# Mutating a minibinder against a TlpA family disulfide reductase

The target, a TlpA family protein disulfide reductase from Sphaerotilaceae: MDGGRWSLAPARGRPVLLNFWASWCEPCRAEMPSLELLAERHAAAGLEVLAVNFRETDAAIRRFLGVMPVSLPILRDADGGAAKAFGVRMFPTTVAIGRDGRVAWSAVGEADWTGALTRPWIAALLAG

The starting binder, 91 residues long: SKGVYFFDSDGSPFPFDEESLLDFIKNEPSKEAAKEFAEFVKEFAKKNGIESYEEAFELFADALRDFAEENGESTKNADLLVAEVKKLLGV

This is the structural model for those sequences.
Amino acid sequence: MDGGRWSLAPARGRPVLLNFWASWCEPCRAEMPSLELLAERHAAAGLEVLAVNFRETDAAIRRFLGVMPVSLPILRDADGGAAKAFGVRMFPTTVAIGRDGRVAWSAVGEADWTGALTRPWIAALLAG
Amino acid sequence: SKGVYFFDSDGSPFPFDEESLLDFIKNEPSKEAAKEFAEFVKEFAKKNGIESYEEAFELFADALRDFAEENGESTKNADLLVAEVKKLLGV
Repeated sequence: MDGGRWSLAPARGRPVLLNFWASWCEPCRAEMPSLELLAERHAAAGLEVLAVNFRETDAAIRRFLGVMPVSLPILRDADGGAAKAFGVRMFPTTVAIGRDGRVAWSAVGEADWTGALTRPWIAALLAG
Repeated sequence: SKGVYFFDSDGSPFPFDEESLLDFIKNEPSKEAAKEFAEFVKEFAKKNGIESYEEAFELFADALRDFAEENGESTKNADLLVAEVKKLLGV
């Protein structure tokens, strides 16, 4: 986990989903399994799904992961700067970043990332 | 109730959320709904760099039909909406 600054440079040229979450956010936890399946399903296509934790300490996150393991890479937004930069005001929020490094769309609220509702958004992201 | 809402890069909401889709599959489509969906498809294509409205349209048409099945509904109303939107888009 990163304790501050983070960068999308390693993911450049690949589509990225940034999932903003916190351990106290039940809808965030509820959608996590479908995000994990989505990530596995599209890994070969280059999709990267990153779980960005909002303002929790490393210890708090590790404690939570001991109860509910998460397979997604976890980044730490310790000061809330990433959430602010992406305009994230509610949790969960998932920000889709295209291969060009620009925000393509965002999704606010709990989703089934393996269902029909989200599929066109994922397809468009992958095609770009 | 649960729900997800989609927003473009500028923060403007898209009318493609669970409540809207449920309405589309359970009710006979209005001309207003078809027009709104057509405008949504055009904006989605533009914002996501999809050159063909047909390509963007097919993504959503397929999803709408599958969503109907996921919710135990026939695809009749979805097909009616898709047909009307196709005419409006010229695809």

The site on the target combines a strand, Ala104 to Val108, with a helical stretch, Ala116 to Ala124. The binder pairs its first strand with the target's and sets its helices against the helical stretch. Below, residues numbered 90 or higher are the target's, and all others are the binder's.

All structures and binding outcomes here are computed predictions, not measurements. Each variant is made from, and compared with, the best design so far, called the baseline.

## Leucine in place of Phe14, alanine in place of Asn48

The binder's loop residue Phe14 rests on the target's Trp121, and Asn48, in the second helix, on Ala124. Would this variant outcompete the baseline?

Result: No, it is predicted to lose. Leu14 keeps the Trp121 contact, but the short Ala48 hardly reaches Ala124, a possible cause.

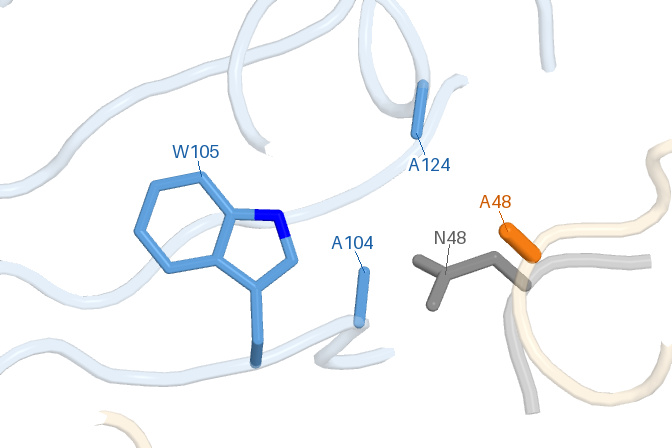
Alanine in place of Asn48 near Ala124, with the old side chain gray, the new one orange and target residues blue. Throughout, dashed lines are the polar contacts of just the one model drawn; the text counts only contacts that most of the models share.

## Leucine in place of Val4, methionine in place of Ala63

Val4, in a loop, touches Ala107, Gly109, Ala111 and Leu117. Ala63, in the third helix, touches Pro120. In the model, do these mutations tighten or loosen the complex?

Result: They tighten the modelled complex, and this becomes the baseline. Met63 spans Ala116, Leu117 and Pro120, while Leu4 keeps only Gly109 and Ala111. Methionine's wider nonpolar coverage may outweigh some lost contact with Arg119, though neither mutation is tested alone.

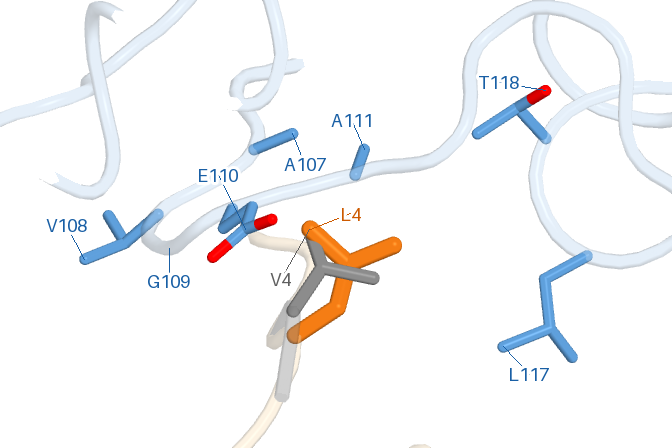
Leucine in place of Val4, near Ala107, Gly109, Ala111 and Leu117.

## Leucine in place of Phe6, histidine in place of Phe60

Phe6, on the first strand, nestles among Trp105, Ala107, Thr118 and Trp121. Phe60, in the third helix, meets Pro120. Might this variant bind more poorly?

Result: Yes, far poorer binding is expected, and no reliable complex emerges. Removing one aromatic ring and making another polar probably undermines the hydrophobic center of the interface.

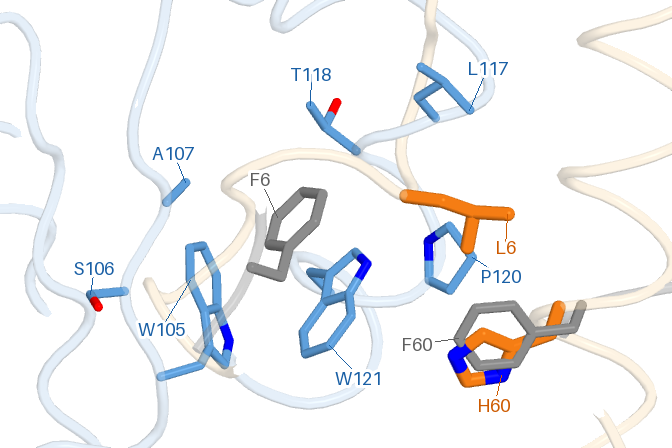
Leucine in place of Phe6 and histidine in place of Phe60, overlaid on the baseline pose near Trp105, Pro120 and Trp121.

## Isoleucine in place of Phe7, threonine in place of Pro13

Phe7 pairs its backbone with Ser106 and leans on Val108. Pro13, in a loop, has no lasting target contact. What consequence do these mutations have for binding?

Result: Predicted binding becomes stronger, and both are kept. Ile7 preserves the old contacts, while Thr13 stays off the target. Tyr5 now meets Val108, Leu4 trades Gly109 for Ala107, and Asp62 regains a hydrogen bond to Arg119. Isoleucine's beta-branched shape suits strands and may help seat this one.

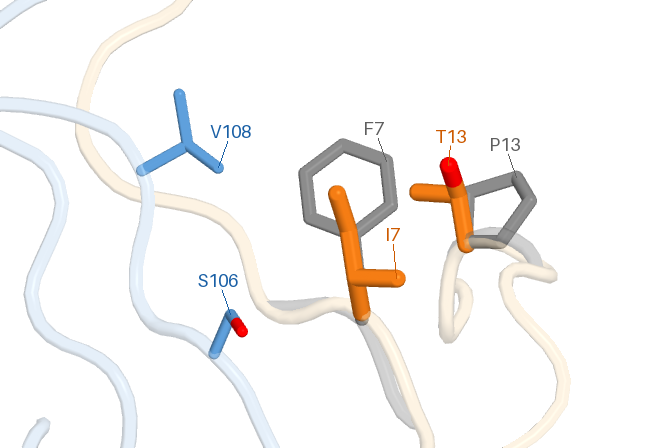
Isoleucine in place of Phe7 and threonine in place of Pro13, with Ser106 and Val108.

## Tyrosine in place of Ile7, aspartate in place of Met63

Ile7 lies along Ser106 and Val108, and Met63 covers Ala116, Leu117 and Pro120. Could these mutations weaken the interaction?

Result: Yes, severe weakening is predicted, and the binder cannot be placed with confidence. A likely cause is the cost of stripping water from a charged aspartate against a nonpolar patch, though tyrosine may contribute.

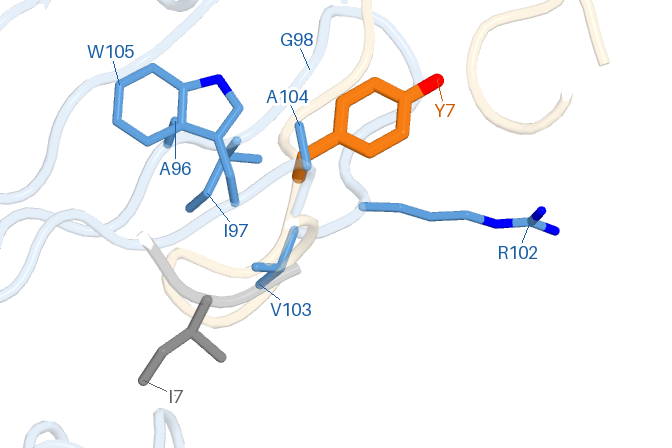
Tyrosine in place of Ile7, overlaid on the baseline pose with Val103, Ala104 and Trp105.

## Leucine in place of both Glu18 and Met63

Glu18, in the first helix, touches Leu117, part of the patch under Met63. Would this variant outcompete the baseline?

Result: No, it is predicted to lose heavily. Both leucines keep their predecessors' partners, Leu4 loses Ala107, and Ser9 gains a backbone hydrogen bond with Ala104. These shifts do not explain so large a drop.

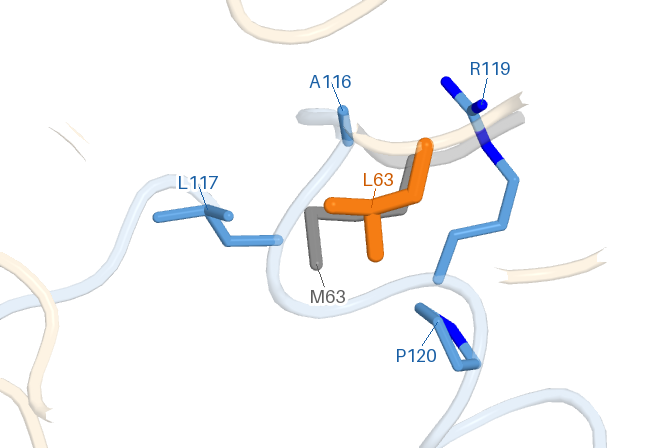
Leucine in place of Met63, near Ala116, Leu117 and Pro120.

## Valine in place of Ile7, phenylalanine in place of Leu59

Ile7 presses on Val108, and Leu59, in the third helix, on Pro120 and Ala123. Does the modelled complex tighten or loosen?

Result: It loosens greatly in the model. Val7 keeps the backbone pairing but loses Val108. Phe59 retains both partners, yet its bulk may displace neighbors, since Phe44 leaves Pro120 and Asp62 releases Arg119.

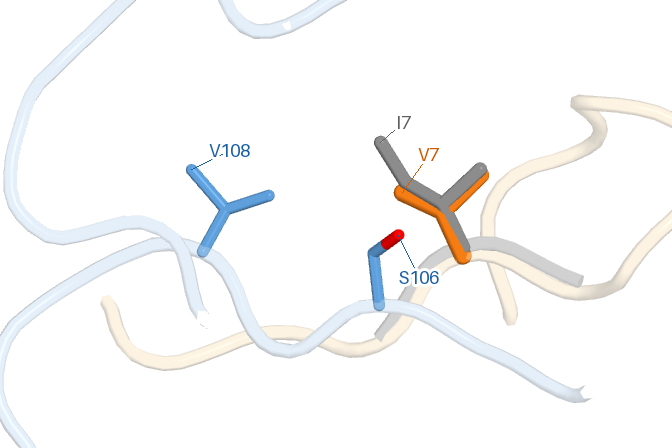
Valine in place of Ile7, beside Ser106 and Val108.

## Isoleucine in place of Phe44, tryptophan in place of Glu70

Phe44, in the second helix, contacts Pro120, Trp121 and Ala124. Glu70, in the third, touches Gly115 and Ala116 and hydrogen-bonds to the latter's backbone. Might this variant bind more poorly?

Result: Yes, much poorer binding is expected, with no dependable bound arrangement. Isoleucine probably lacks the ring's reach, and tryptophan cannot accept a hydrogen bond as glutamate does.

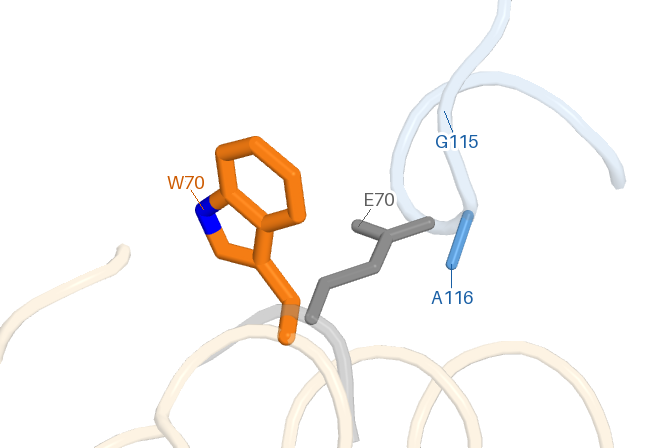
Tryptophan in place of Glu70, overlaid on the baseline pose near Gly115 and Ala116.

## Tyrosine in place of Phe6, leucine in place of Phe44

Both phenylalanines lie against Trp121, with Phe6 also meeting Trp105. What do these mutations do to binding?

Result: Predicted binding becomes far weaker, and the binder's position is uncertain. Tyrosine may push a hydroxyl into a largely nonpolar pocket, while leucine may leave a gap beside the target helix.

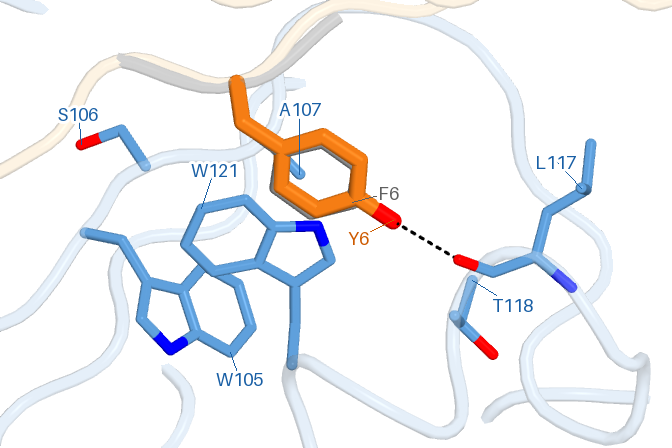
Tyrosine in place of Phe6, among Trp105, Ala107, Thr118 and Trp121.

## Glutamate in place of Tyr5, valine in place of Ile7

Both strand residues pair with the target backbone and lay their side chains on Val108. Could these mutations weaken the interaction?

Result: Yes, weakening is predicted. The backbone hydrogen bonds survive, but both side chains lose Val108, suggesting that strand pairing benefits from nonpolar cover.

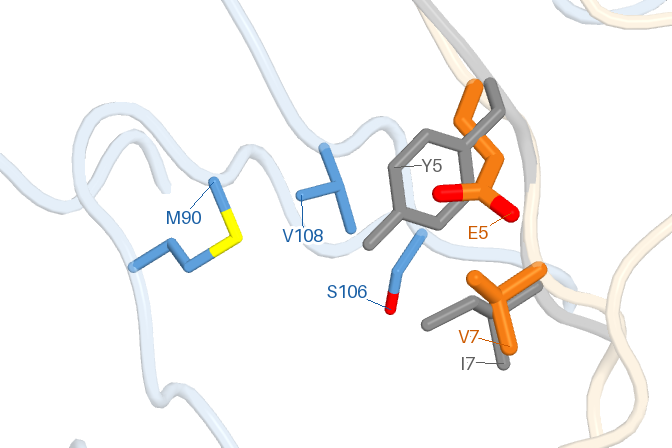
Glutamate in place of Tyr5 and valine in place of Ile7, near the target's Met90, Ser106 and Val108.

## Tyrosine in place of Ile7, phenylalanine in place of Leu59

Ile7 sits on Val108, while Leu59 bridges Pro120 and Ala123. Would this variant outcompete the baseline?

Result: No, it is expected to fall far behind. Both rings keep these contacts and Ser9 gains Ala104, but Leu4 loses Ala107, Tyr5 slips off Val108, and Asp62 releases Arg119. Both Phe59 variants fare badly, hinting at crowding there.

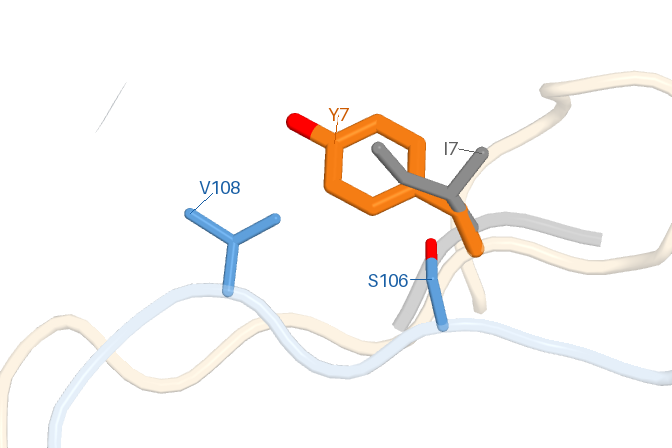
Tyrosine in place of Ile7, beside Ser106 and Val108.

## Valine in place of Tyr5, asparagine in place of Asp62

Tyr5 covers Val108, and the backbone of Asp62, in the third helix, hydrogen-bonds to Arg119. In the model, do these mutations tighten or loosen the complex?

Result: They loosen the modelled complex. Val5 keeps only its backbone bond, and Asn62 has no stable target contact. Reduced packing, or the loss of negative charge near arginine, could be responsible.

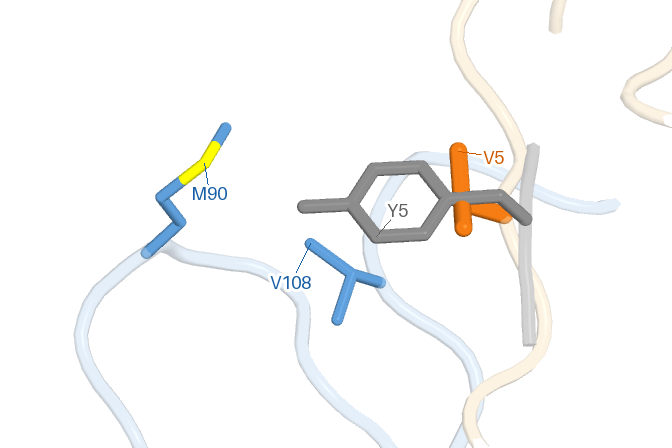
Valine in place of Tyr5, near the target's Met90 and Val108.

## Isoleucine in place of Leu4, serine in place of Asp62

Leu4 touches Ala107, Ala111 and Leu117, while Asp62 bonds to Arg119. Might this variant bind more poorly?

Result: Yes, poorer binding is expected. Ile4 keeps the same partners and Ser62 makes its own hydrogen bond to Arg119, so the contacts offer little explanation. As with asparagine, the missing charge may matter.

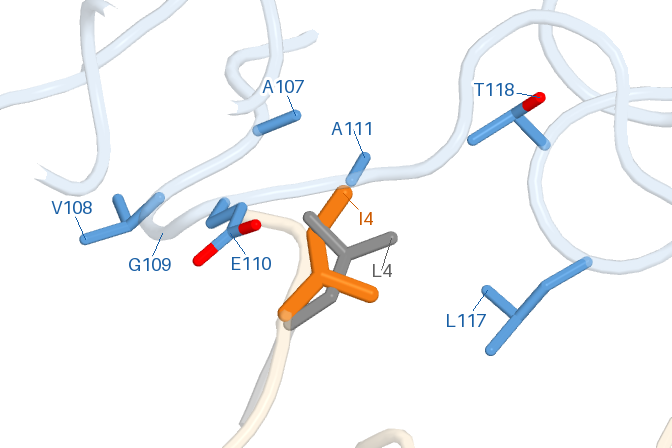
Isoleucine in place of Leu4, near Ala107, Ala111 and Leu117.

## Phenylalanine in place of Ile7, glutamine in place of Ser9

Ile7 engages Ser106 and Val108, while the loop residue Ser9 only grazes Val103 and Ala104. What consequence do these mutations have for binding?

Result: Predicted binding becomes weaker. Gln9 merely brushes Val103. Phe7 keeps the strand contacts, but Tyr5 no longer rests on Val108, suggesting that a ring at position 7 crowds it away.

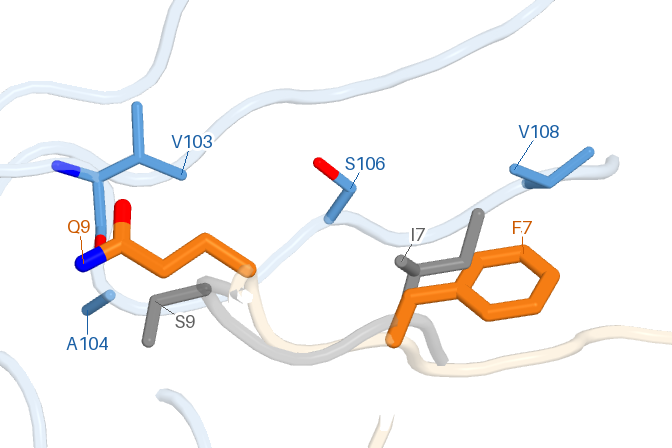
Phenylalanine in place of Ile7 and glutamine in place of Ser9, along Val103, Ala104, Ser106 and Val108.

## Histidine in place of Phe6, isoleucine in place of Glu70

Phe6 fills the pocket by Trp105 and Trp121, and Glu70 bonds to the Ala116 backbone. Could these mutations weaken the interaction?

Result: Yes, a large weakening is predicted. His6 meets both tryptophans and hydrogen-bonds to Trp121, but loses Ala107 and Thr118. Ile70 forfeits glutamate's hydrogen bond, and Leu4 loses Ala107 and Ala111. The new polar contact apparently cannot repay these losses.

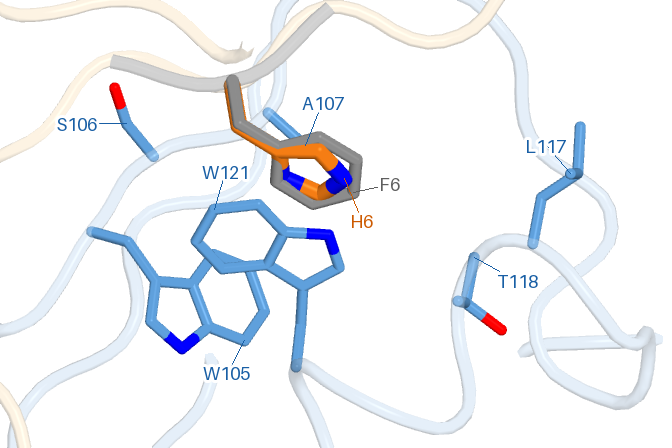
Histidine in place of Phe6, among Trp105, Ala107, Thr118 and Trp121.

## Glutamine in place of Ser9, leucine in place of Phe14

Ser9 skims Val103 and Ala104, and Phe14 rests on Trp121. Would this variant outcompete the baseline?

Result: Yes, it is predicted to, and it becomes the baseline. Gln9 settles against Ala104, perhaps helped by its length, and Leu14 keeps Trp121. Each mutation appears earlier in a losing pair, so either their former partners carry the cost or these two work best together.

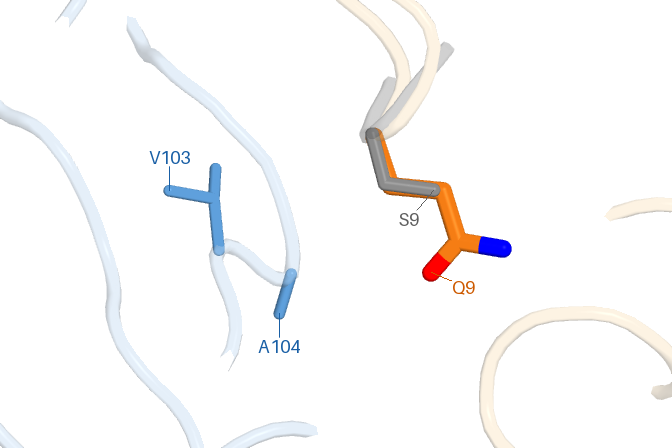
Glutamine in place of Ser9, near Val103 and Ala104.

## Histidine in place of Lys2, valine in place of Ile50

Both sit in loops, where Lys2 has no persistent target contact and Ile50 just brushes Ala124. Does the modelled complex tighten or loosen?

Result: Neither; it is essentially unchanged in the model, and the baseline stays. His2 and Val50 remain just as peripheral, which probably explains the tolerance.

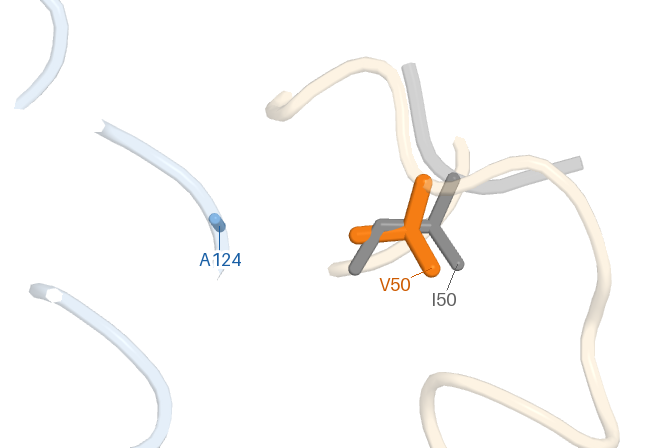
Valine in place of Ile50, near Ala124.

## Isoleucine in place of Leu21, arginine in place of Asn48

Leu21, in the first helix, scarcely reaches Leu117, while Asn48 lies on Ala124. Might this variant bind more poorly?

Result: No, similar binding is expected, and neither mutation is kept. Ile21 closes on Leu117, and Arg48 keeps Ala124 while hydrogen-bonding to the Ala104 backbone. Leu59 loses Pro120, possibly offsetting these gains.

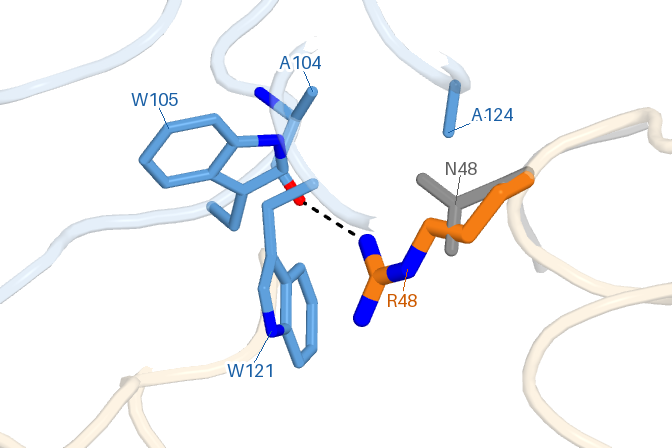
Arginine in place of Asn48, near Ala104 and Ala124.

## Phenylalanine in place of Ile7, arginine in place of Gln9

Ile7 contacts Ser106 and Val108, and Gln9 contacts Ala104. What do these mutations do to binding?

Result: Predicted binding becomes weaker. Arg9 shifts to Val103, and Phe7 keeps the strand contacts. Tyr5 again loses its packing against Val108, consistent with crowding by the ring.

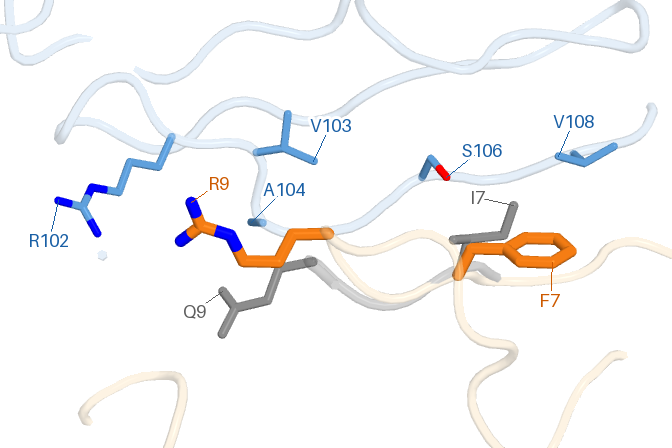
Phenylalanine in place of Ile7 and arginine in place of Gln9, along Val103, Ala104, Ser106 and Val108.

## What this target wants from a binder

The best design overall: SKGLYFIDQDGSTLPFDEESLLDFIKNEPSKEAAKEFAEFVKEFAKKNGIESYEEAFELFADMLRDFAEENGESTKNADLLVAEVKKLLGV

It carries Leu4, Ile7, Gln9, Thr13, Leu14 and Met63, and is predicted to bind far better than the start, with a confidently modelled interface.

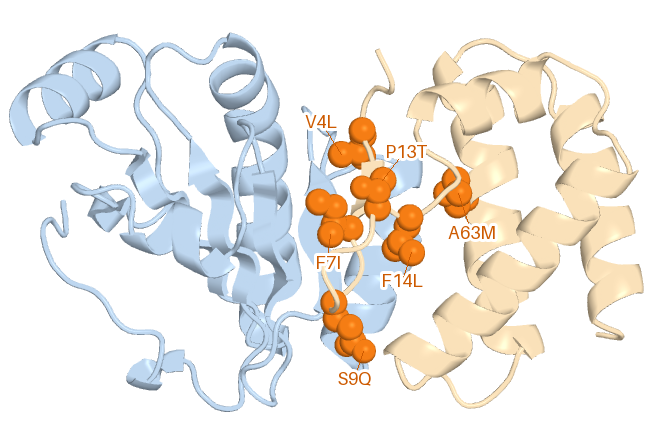
The final complex, with the target pale blue, the binder pale orange and side chains that differ from the start as orange spheres.

Because the mutations come in pairs, preferences at single positions are inferences. Along the binder's strand, the predictions favor backbone pairing with the target's Ser106 and Val108, with Tyr5 and Ile7 both covering Val108 and phenylalanine at position 6 against Trp105 and Trp121. Nearby, they favor Leu4 over Ala111, Gln9 against Ala104 and Leu14 against Trp121.

Over the target's helical stretch, they favor nonpolar cover from Phe44, Leu59, Phe60 and a long, flexible Met63. Acidic residues suit the rim, with Asp62 and Asp66 beside Arg119 and Glu70 at the Ala116 backbone.

The predictions argue against replacing Phe6, Phe44, Met63 or Glu70, placing rings at positions 7 or 59, shortening the side chains over Val108, and neutralizing Asp62.